Client: The target is a globin with this sequence: MAMLYDEVGGSEFFVRLVDCFYEGVVQDIVLWPLYPDHDDLAGARERLTLFLIQYWGGPTTYSDERGHPRLRQRHFPFAIGELERDRWMLHMQAAVDECATDPNIHAQLTEYMTNAAQHMINR

The starting antibody Fv is: VH: EVQLVESGGGLVQPGRSLRLSCAASGFTFSKSNMHWVRQVPGKGLEWVSGITYDGSYTGYVKSVKGRFTISRDNAKNSLYLQMNSLRAEDTALYYCVKWPIYPRHSDDLNSWGQGTLVTVSS VL: DIQMTQSPSTLSASVGDRVTITCRASQSIINFLAWYQQKPGKAPKFLIYKASTLHRGTPSRFSGSGDGTEFSLTISSLQPDDFATYYCLEYDIGSWTFGQGTKVEIK

Backbone model:
Amino acid sequence: MAMLYDEVGGSEFFVRLVDCFYEGVVQDIVLWPLYPDHDDLAGARERLTLFLIQYWGGPTTYSDERGHPRLRQRHFPFAIGELERDRWMLHMQAAVDECATDPNIHAQLTEYMTNAAQHMINR
Amino acid sequence: EVQLVESGGGLVQPGRSLRLSCAASGFTFSKSNMHWVRQVPGKGLEWVSGITYDGSYTGYVKSVKGRFTISRDNAKNSLYLQMNSLRAEDTALYYCVKWPIYPRHSDDLNSWGQGTLVTVSS
Amino acid sequence: DIQMTQSPSTLSASVGDRVTITCRASQSIINFLAWYQQKPGKAPKFLIYKASTLHRGTPSRFSGSGDGTEFSLTISSLQPDDFATYYCLEYDIGSWTFGQGTKVEIK
């Protein structure tokens, strides 16, 4: 069974996905102020990109450099309510809609991101 | 060429309802956030309502919340504003306004229709 | 709710003048501010977004500056086509707020 990483053409897909996502975030007055380091956008992009690459079957660079994935704890050190979760999901859904033209890929990514967003509040 | 054509305005009595429509063409409607903005003749611009490209998020100015409902039909390239319990202060020219998800994705980042007039008077 | 306050309400100027319009937000909006030009009987025309980025087709004599709560629109050398009313807009996905407008009139 091919991993989604391989089906989308590898790392370049996730780089593009994360770039689209952050273009939304930096223009969102609800989300952008919550990010602790506005000067480290490149770092934020890299961390999320490497995490998603590894999650979907690509290189394990994220774990090799940073240890076990703790995306929620590391990327959202502040309280996240329904508005922030909805805005996060809005930008991620827009990125998936832009990048994933294959319906099966689109469905898998949407399901994962919806679940990820939903767990931000409760943890 | 981007075109936004509003319709459904007219003269109505206070307490009644109207439904505005905006027909869109010349751009990918399903990749654009949409807004209604109104203007009383000789006065300034007032944002009324907004809706995201997929319809998942909506917003309203405080004075219309609970009375107006924004919606969209991406299959028909159409934006709607259901206006219930109309008041005299809702009298204005109503514009349909396009705002793309990302500025970099469109040559015409922001386009307005010519507006449809709503007059609420007894 | 965010309040947007423009000043002045009316500005009289001559062709060739440098004019500046200011817009103040009641709380920080970072750089999520746009500028519009409107002539009587016409829909508003988009000029600037992200406080300082010119929309395609906006003449280079227009410039925007500011971040946080204080913003300005400058026309470096006023032309006959620039006599109009100008609005600032704080924009957000689910909520927009316009300033009350600044009318630029011929002196």

Where is the site?

Consultant: It spans target helix residues R16, C20, E23, V26, Q27, W32, P33, D86, R87, L90, H91, Q93, A94, A95, D97 and E98, plus loop residues D28, I29 and H38. Antibody residues carry H: for heavy or L: for light, numbered sequentially along each chain; unprefixed residues are the target's. All structures and binding changes here come from prediction, with nothing measured in the lab. The starting design, our first baseline, has no reliable pose.

Client: What happens to binding if we go with H:Y102F?

Consultant: It is predicted to improve. In CDR-H3, H:F102 packs against C20, E23, A94 and E98. The substitution removes only a hydroxyl, so a plain hydrophobic ring seems to suit this patch of cysteine, alanine and glutamate stems. This becomes the baseline.

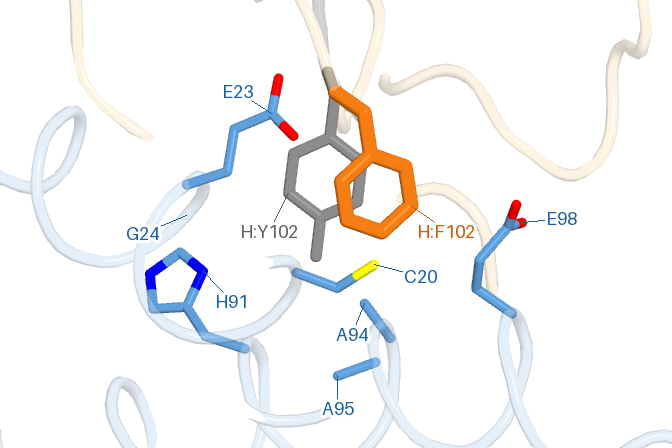
H:Y102F near C20, E23, A94 and E98, with the old side chain gray, the new one orange and target residues blue. Dashes in these pictures mark polar contacts in a single prediction; the discussion ignores those that don't recur across predictions.

Client: After H:T52S and L:S28T, how well does this antibody bind?

Consultant: Probably far less well, and the model cannot place it reliably. In the baseline, H:T52 of CDR-H2 rests against L90, while L:S28 of CDR-L1 only grazes I29. Serine lacks threonine's methyl, which may matter beside a leucine, but either substitution could be responsible. Neither is kept.

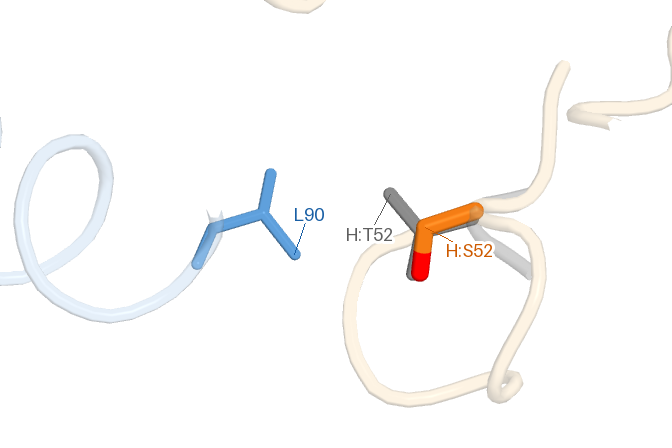
H:T52S beside L90, overlaid on the baseline pose.

Client: Would you expect H:F102R with L:I30G to destabilise the complex?

Consultant: Yes, it is likely destabilised a great deal, with no dependable pose. Arginine might seem suited to E23 and E98, but it replaces the ring that packs there. Glycine removes the CDR-L1 side chain lying against W32 and P33. Both sacrifice hydrophobic contact, so the blame cannot be divided. The baseline stands.

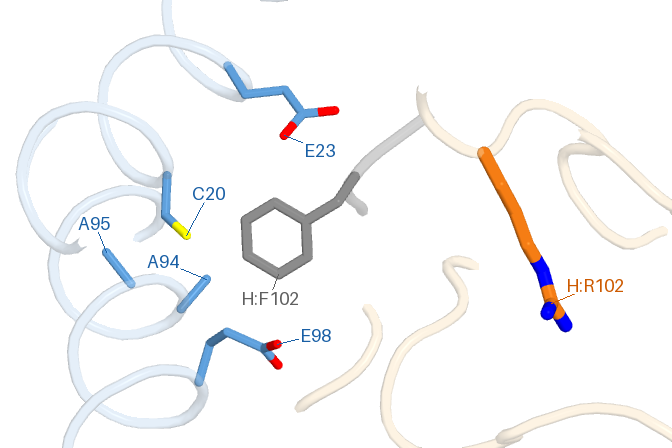
H:F102R near C20, E23, A94 and E98, overlaid on the baseline pose.

Client: Can the variant with H:K31R and L:F32L out-bind the baseline?

Consultant: Yes, it is predicted to. In CDR-H1, H:K31 forms a salt bridge with E98, whereas H:R31 packs on D97 and hydrogen-bonds to its backbone. In CDR-L1, L:F32 touches V26, Q27, D28, I29 and W32, while the smaller L:L32 keeps just Q27 and I29. Arginine's reach may help, or leucine may fit more comfortably; their effects aren't separated. Both carry forward.

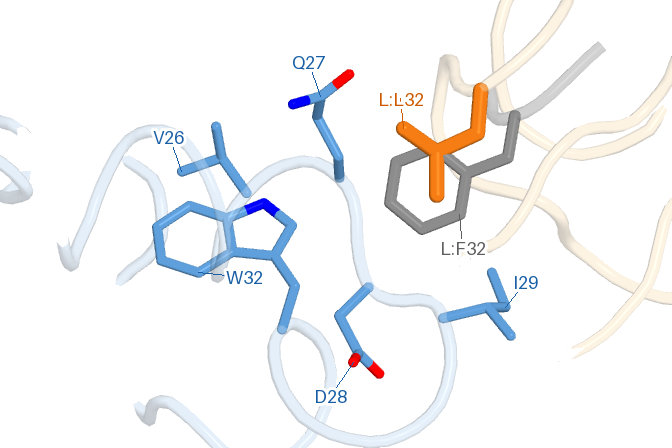
L:F32L among V26, Q27, D28, I29 and W32.

Client: What happens to binding with H:F102I and L:L32P?

Consultant: It is predicted to get much weaker, and the pose becomes uncertain. Isoleucine is hydrophobic, but its branched shape may not cover C20 and A94 as a flat ring does. Proline shortens the side chain meeting Q27 and I29 and could distort CDR-L1. Either might explain it, and both are dropped.

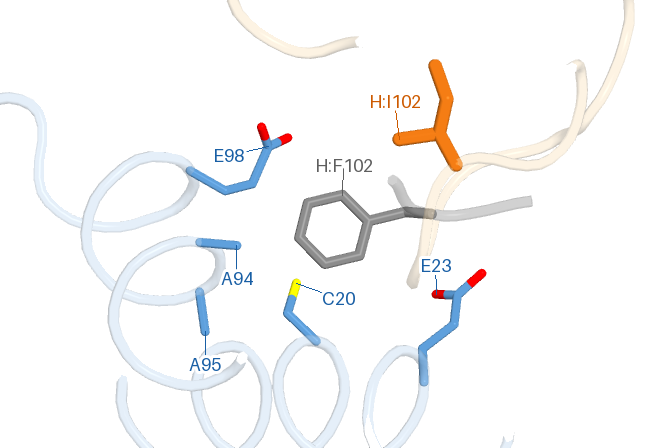
H:F102I near C20, E23, A94 and E98, overlaid on the baseline pose.

Client: How well does it bind after H:Y57F and L:L32R?

Consultant: Probably much less well, with no trustworthy placement. H:Y57 in CDR-H2 packs against R87 and L90 and hydrogen-bonds to R87, a bond phenylalanine cannot make. L:R32 would put a long, charged side chain where leucine meets Q27 and I29. Both are plausible costs, and we keep the baseline.

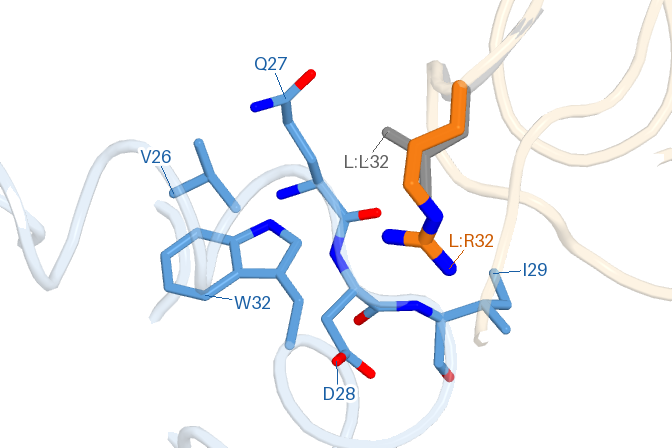
L:L32R near Q27, D28 and I29, overlaid on the baseline pose.

Client: Would H:Y57E together with L:I30E destabilise the complex?

Consultant: Yes, severe destabilisation is likely, and no clear pose emerges. Glutamate at H:57 could in principle pair with R87, but it gives up the ring against L90. At L:30 it brings charge to I29, W32 and P33, a nonpolar patch that presumably prefers isoleucine. Neither is tested alone, and neither stays.

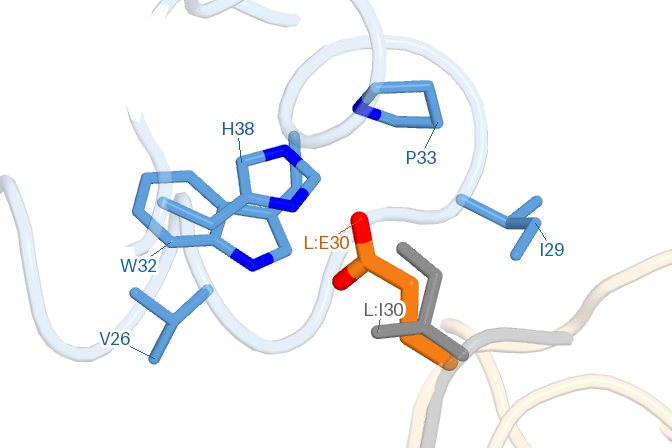
L:I30E near I29, W32, P33 and H38, overlaid on the baseline pose.

Client: Can the L:D92L variant out-bind the baseline?

Consultant: No, it is predicted to fall far short, without a settled pose. L:D92 in CDR-L3 forms a salt bridge with R87, packs on I29 and hydrogen-bonds to the I29 backbone. It also sits near the like-charged D28. Leucine removes that repulsion but offers no polar group, so the aspartate's bonds appear to outweigh its awkward neighbour. The aspartate stays.

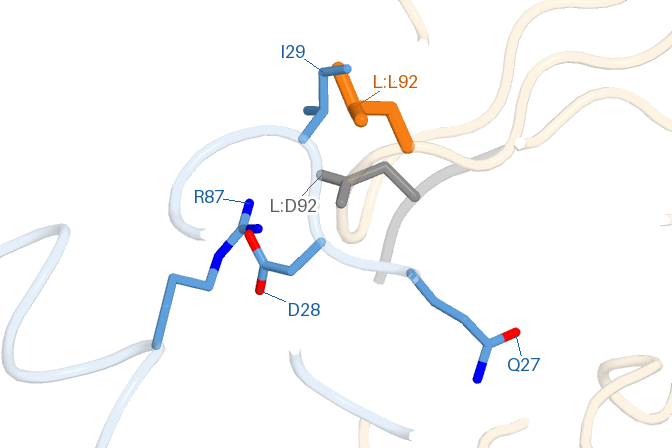
L:D92L near D28, I29 and R87, overlaid on the baseline pose.

Client: And what happens to binding if we go with L:D92Y?

Consultant: The prediction is much weaker binding, again with no reliable placement. Tyrosine can hydrogen-bond, but it is bulky and cannot form a salt bridge with R87. Together with the leucine result, this suggests the position needs a compact, negatively charged side chain. The baseline is unchanged.

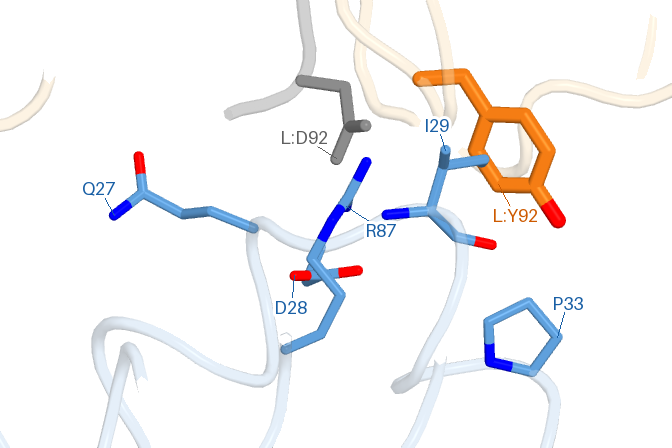
L:D92Y near D28, I29 and R87, overlaid on the baseline pose.

Client: After H:I101L and H:F102K, how well does it bind?

Consultant: Probably far less well, and the model finds no convincing arrangement. H:I101 only brushes Q27 and A94, so leucine seems the milder change. Lysine takes away the ring against C20, E23, A94 and E98, making it the likelier cause despite the nearby acids. This pair is set aside.

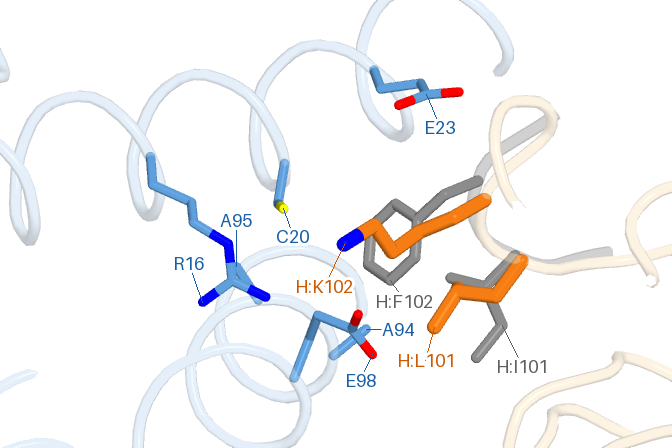
H:F102K and H:I101L with C20, E23, A94 and E98, overlaid on the baseline pose.

Client: Would you expect H:Y53H to destabilise the complex?

Consultant: Yes, it is likely destabilised, though it keeps a pose. H:Y53 in CDR-H2 packs on A94 and D97, hydrogen-bonding to D97 and to the A94 backbone. Histidine retains the A94 packing and the bond to D97, but loses the backbone bond and the D97 packing. Elsewhere, L:I30 loses touch with I29. Tyrosine's longer reach seems useful against this helix, so it stays.

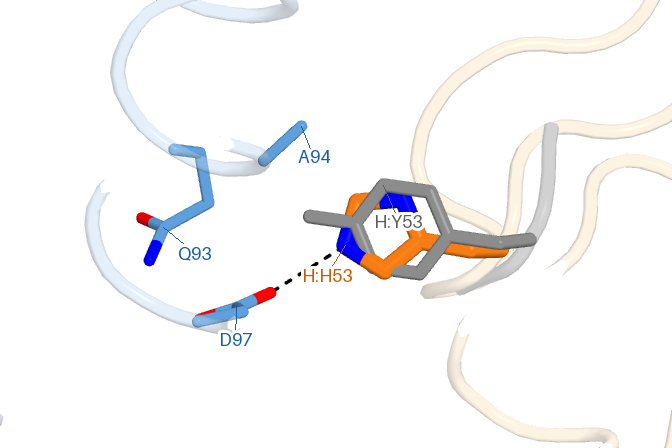
H:Y53H beside Q93, A94 and D97.

Client: Can the L:G94L variant out-bind the baseline?

Consultant: Yes, the model says it can. Glycine and leucine at this CDR-L3 position both make only glancing contact with R87. Meanwhile, L:I30 loses its packing on I29, and L:I93 its packing on R87. The contacts don't explain the gain; replacing glycine might stiffen the loop, but that is conjecture. This is the new baseline.

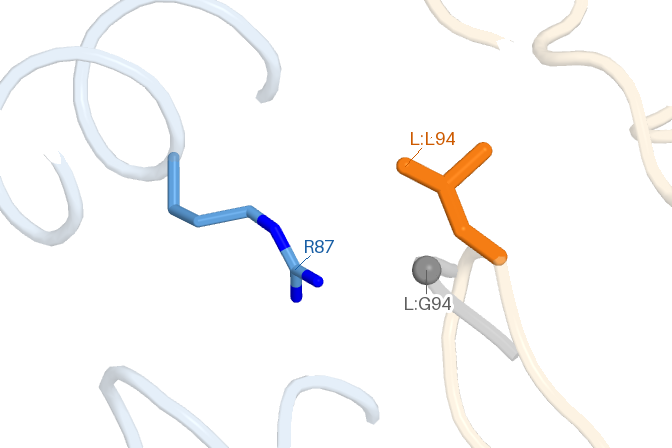
L:G94L beside R87.

Client: What happens to binding with L:I93W and L:L94D?

Consultant: It is expected to weaken sharply, leaving the pose unresolved. L:I93 fits against Q27, D28 and H91, where tryptophan may be too large. Aspartate at L:94 could in principle attract R87, but it also adds negative charge close to L:D92. Their effects can't be told apart, and both are discarded.

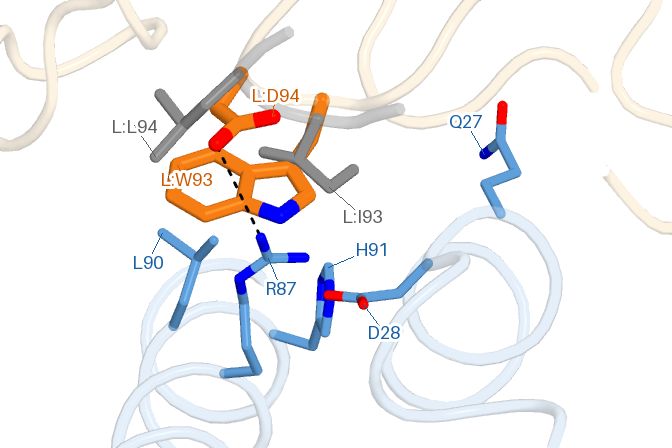
L:I93W and L:L94D with Q27, D28, R87 and H91, overlaid on the baseline pose.

Client: After H:I101L and H:P103R, how well does it bind?

Consultant: Probably better than before. At H:101, leucine skims E23, Q27 and A94 just as isoleucine does. H:P103 packs against E23 and Q27, whereas H:R103 only grazes E23, with no salt bridge. Direct contacts don't account for the improvement, although positive charge near E23 or a freer CDR-H3 backbone might. Leucine is tolerated here, which adds to the suspicion on H:F102K earlier. Both substitutions are kept.

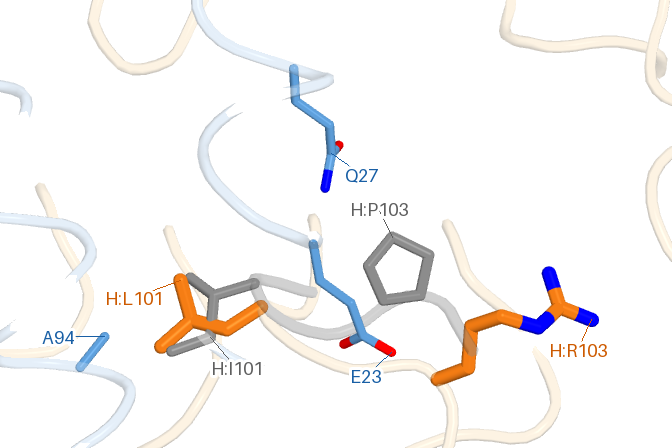
H:P103R and H:I101L with E23, Q27 and A94.

Client: Which design comes out best overall?

Consultant: That last variant, carrying H:K31R, H:I101L, H:Y102F, H:P103R, L:F32L and L:G94L. It is predicted to bind far better than the start, with a confidently modelled interface. Its sequence is: VH: EVQLVESGGGLVQPGRSLRLSCAASGFTFSRSNMHWVRQVPGKGLEWVSGITYDGSYTGYVKSVKGRFTISRDNAKNSLYLQMNSLRAEDTALYYCVKWPLFRRHSDDLNSWGQGTLVTVSS VL: DIQMTQSPSTLSASVGDRVTITCRASQSIINLLAWYQQKPGKAPKFLIYKASTLHRGTPSRFSGSGDGTEFSLTISSLQPDDFATYYCLEYDILSWTFGQGTKVEIK

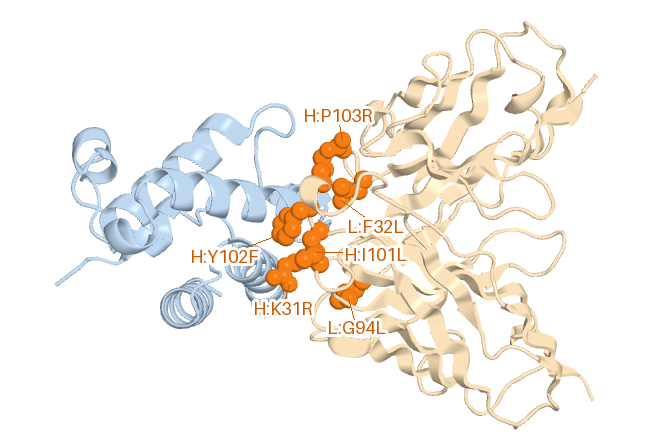
The final complex, with the target pale blue, the antibody pale orange and side chains that differ from the start as orange spheres.

Client: So what does this target want from a binder?

Consultant: The predictions favor phenylalanine at H:102 against C20, E23, A94 and E98, aspartate at L:92 bridging R87 and the I29 backbone, and tyrosine at H:53 reaching A94 and D97. Single substitutions support each of these.

The rest is less firmly separated. Around the acidic D97 and E98, the model favors hydrogen-bond donors: H:R31 binds the D97 backbone and, in the final design, salt-bridges E98, which H:H105 also hydrogen-bonds. H:T52 and H:Y57 cover L90, though H:Y57 no longer bonds to R87. Medium-sized hydrophobic side chains suit L:30 against W32 and P33, L:32 against Q27 and I29, and L:93 against Q27, D28 and H91. H:W99 and L:N31 add hydrogen bonds to Q27 and W32, though neither is varied.

The predictions argue against replacing L:D92 with a large neutral residue or shortening H:Y53. On the evidence of paired substitutions, they also discourage trading packing residues for charged ones, even when an opposite charge lies nearby. There appears to be more freedom at the edges, where L:L94, H:L101 and H:R103 make only light contact.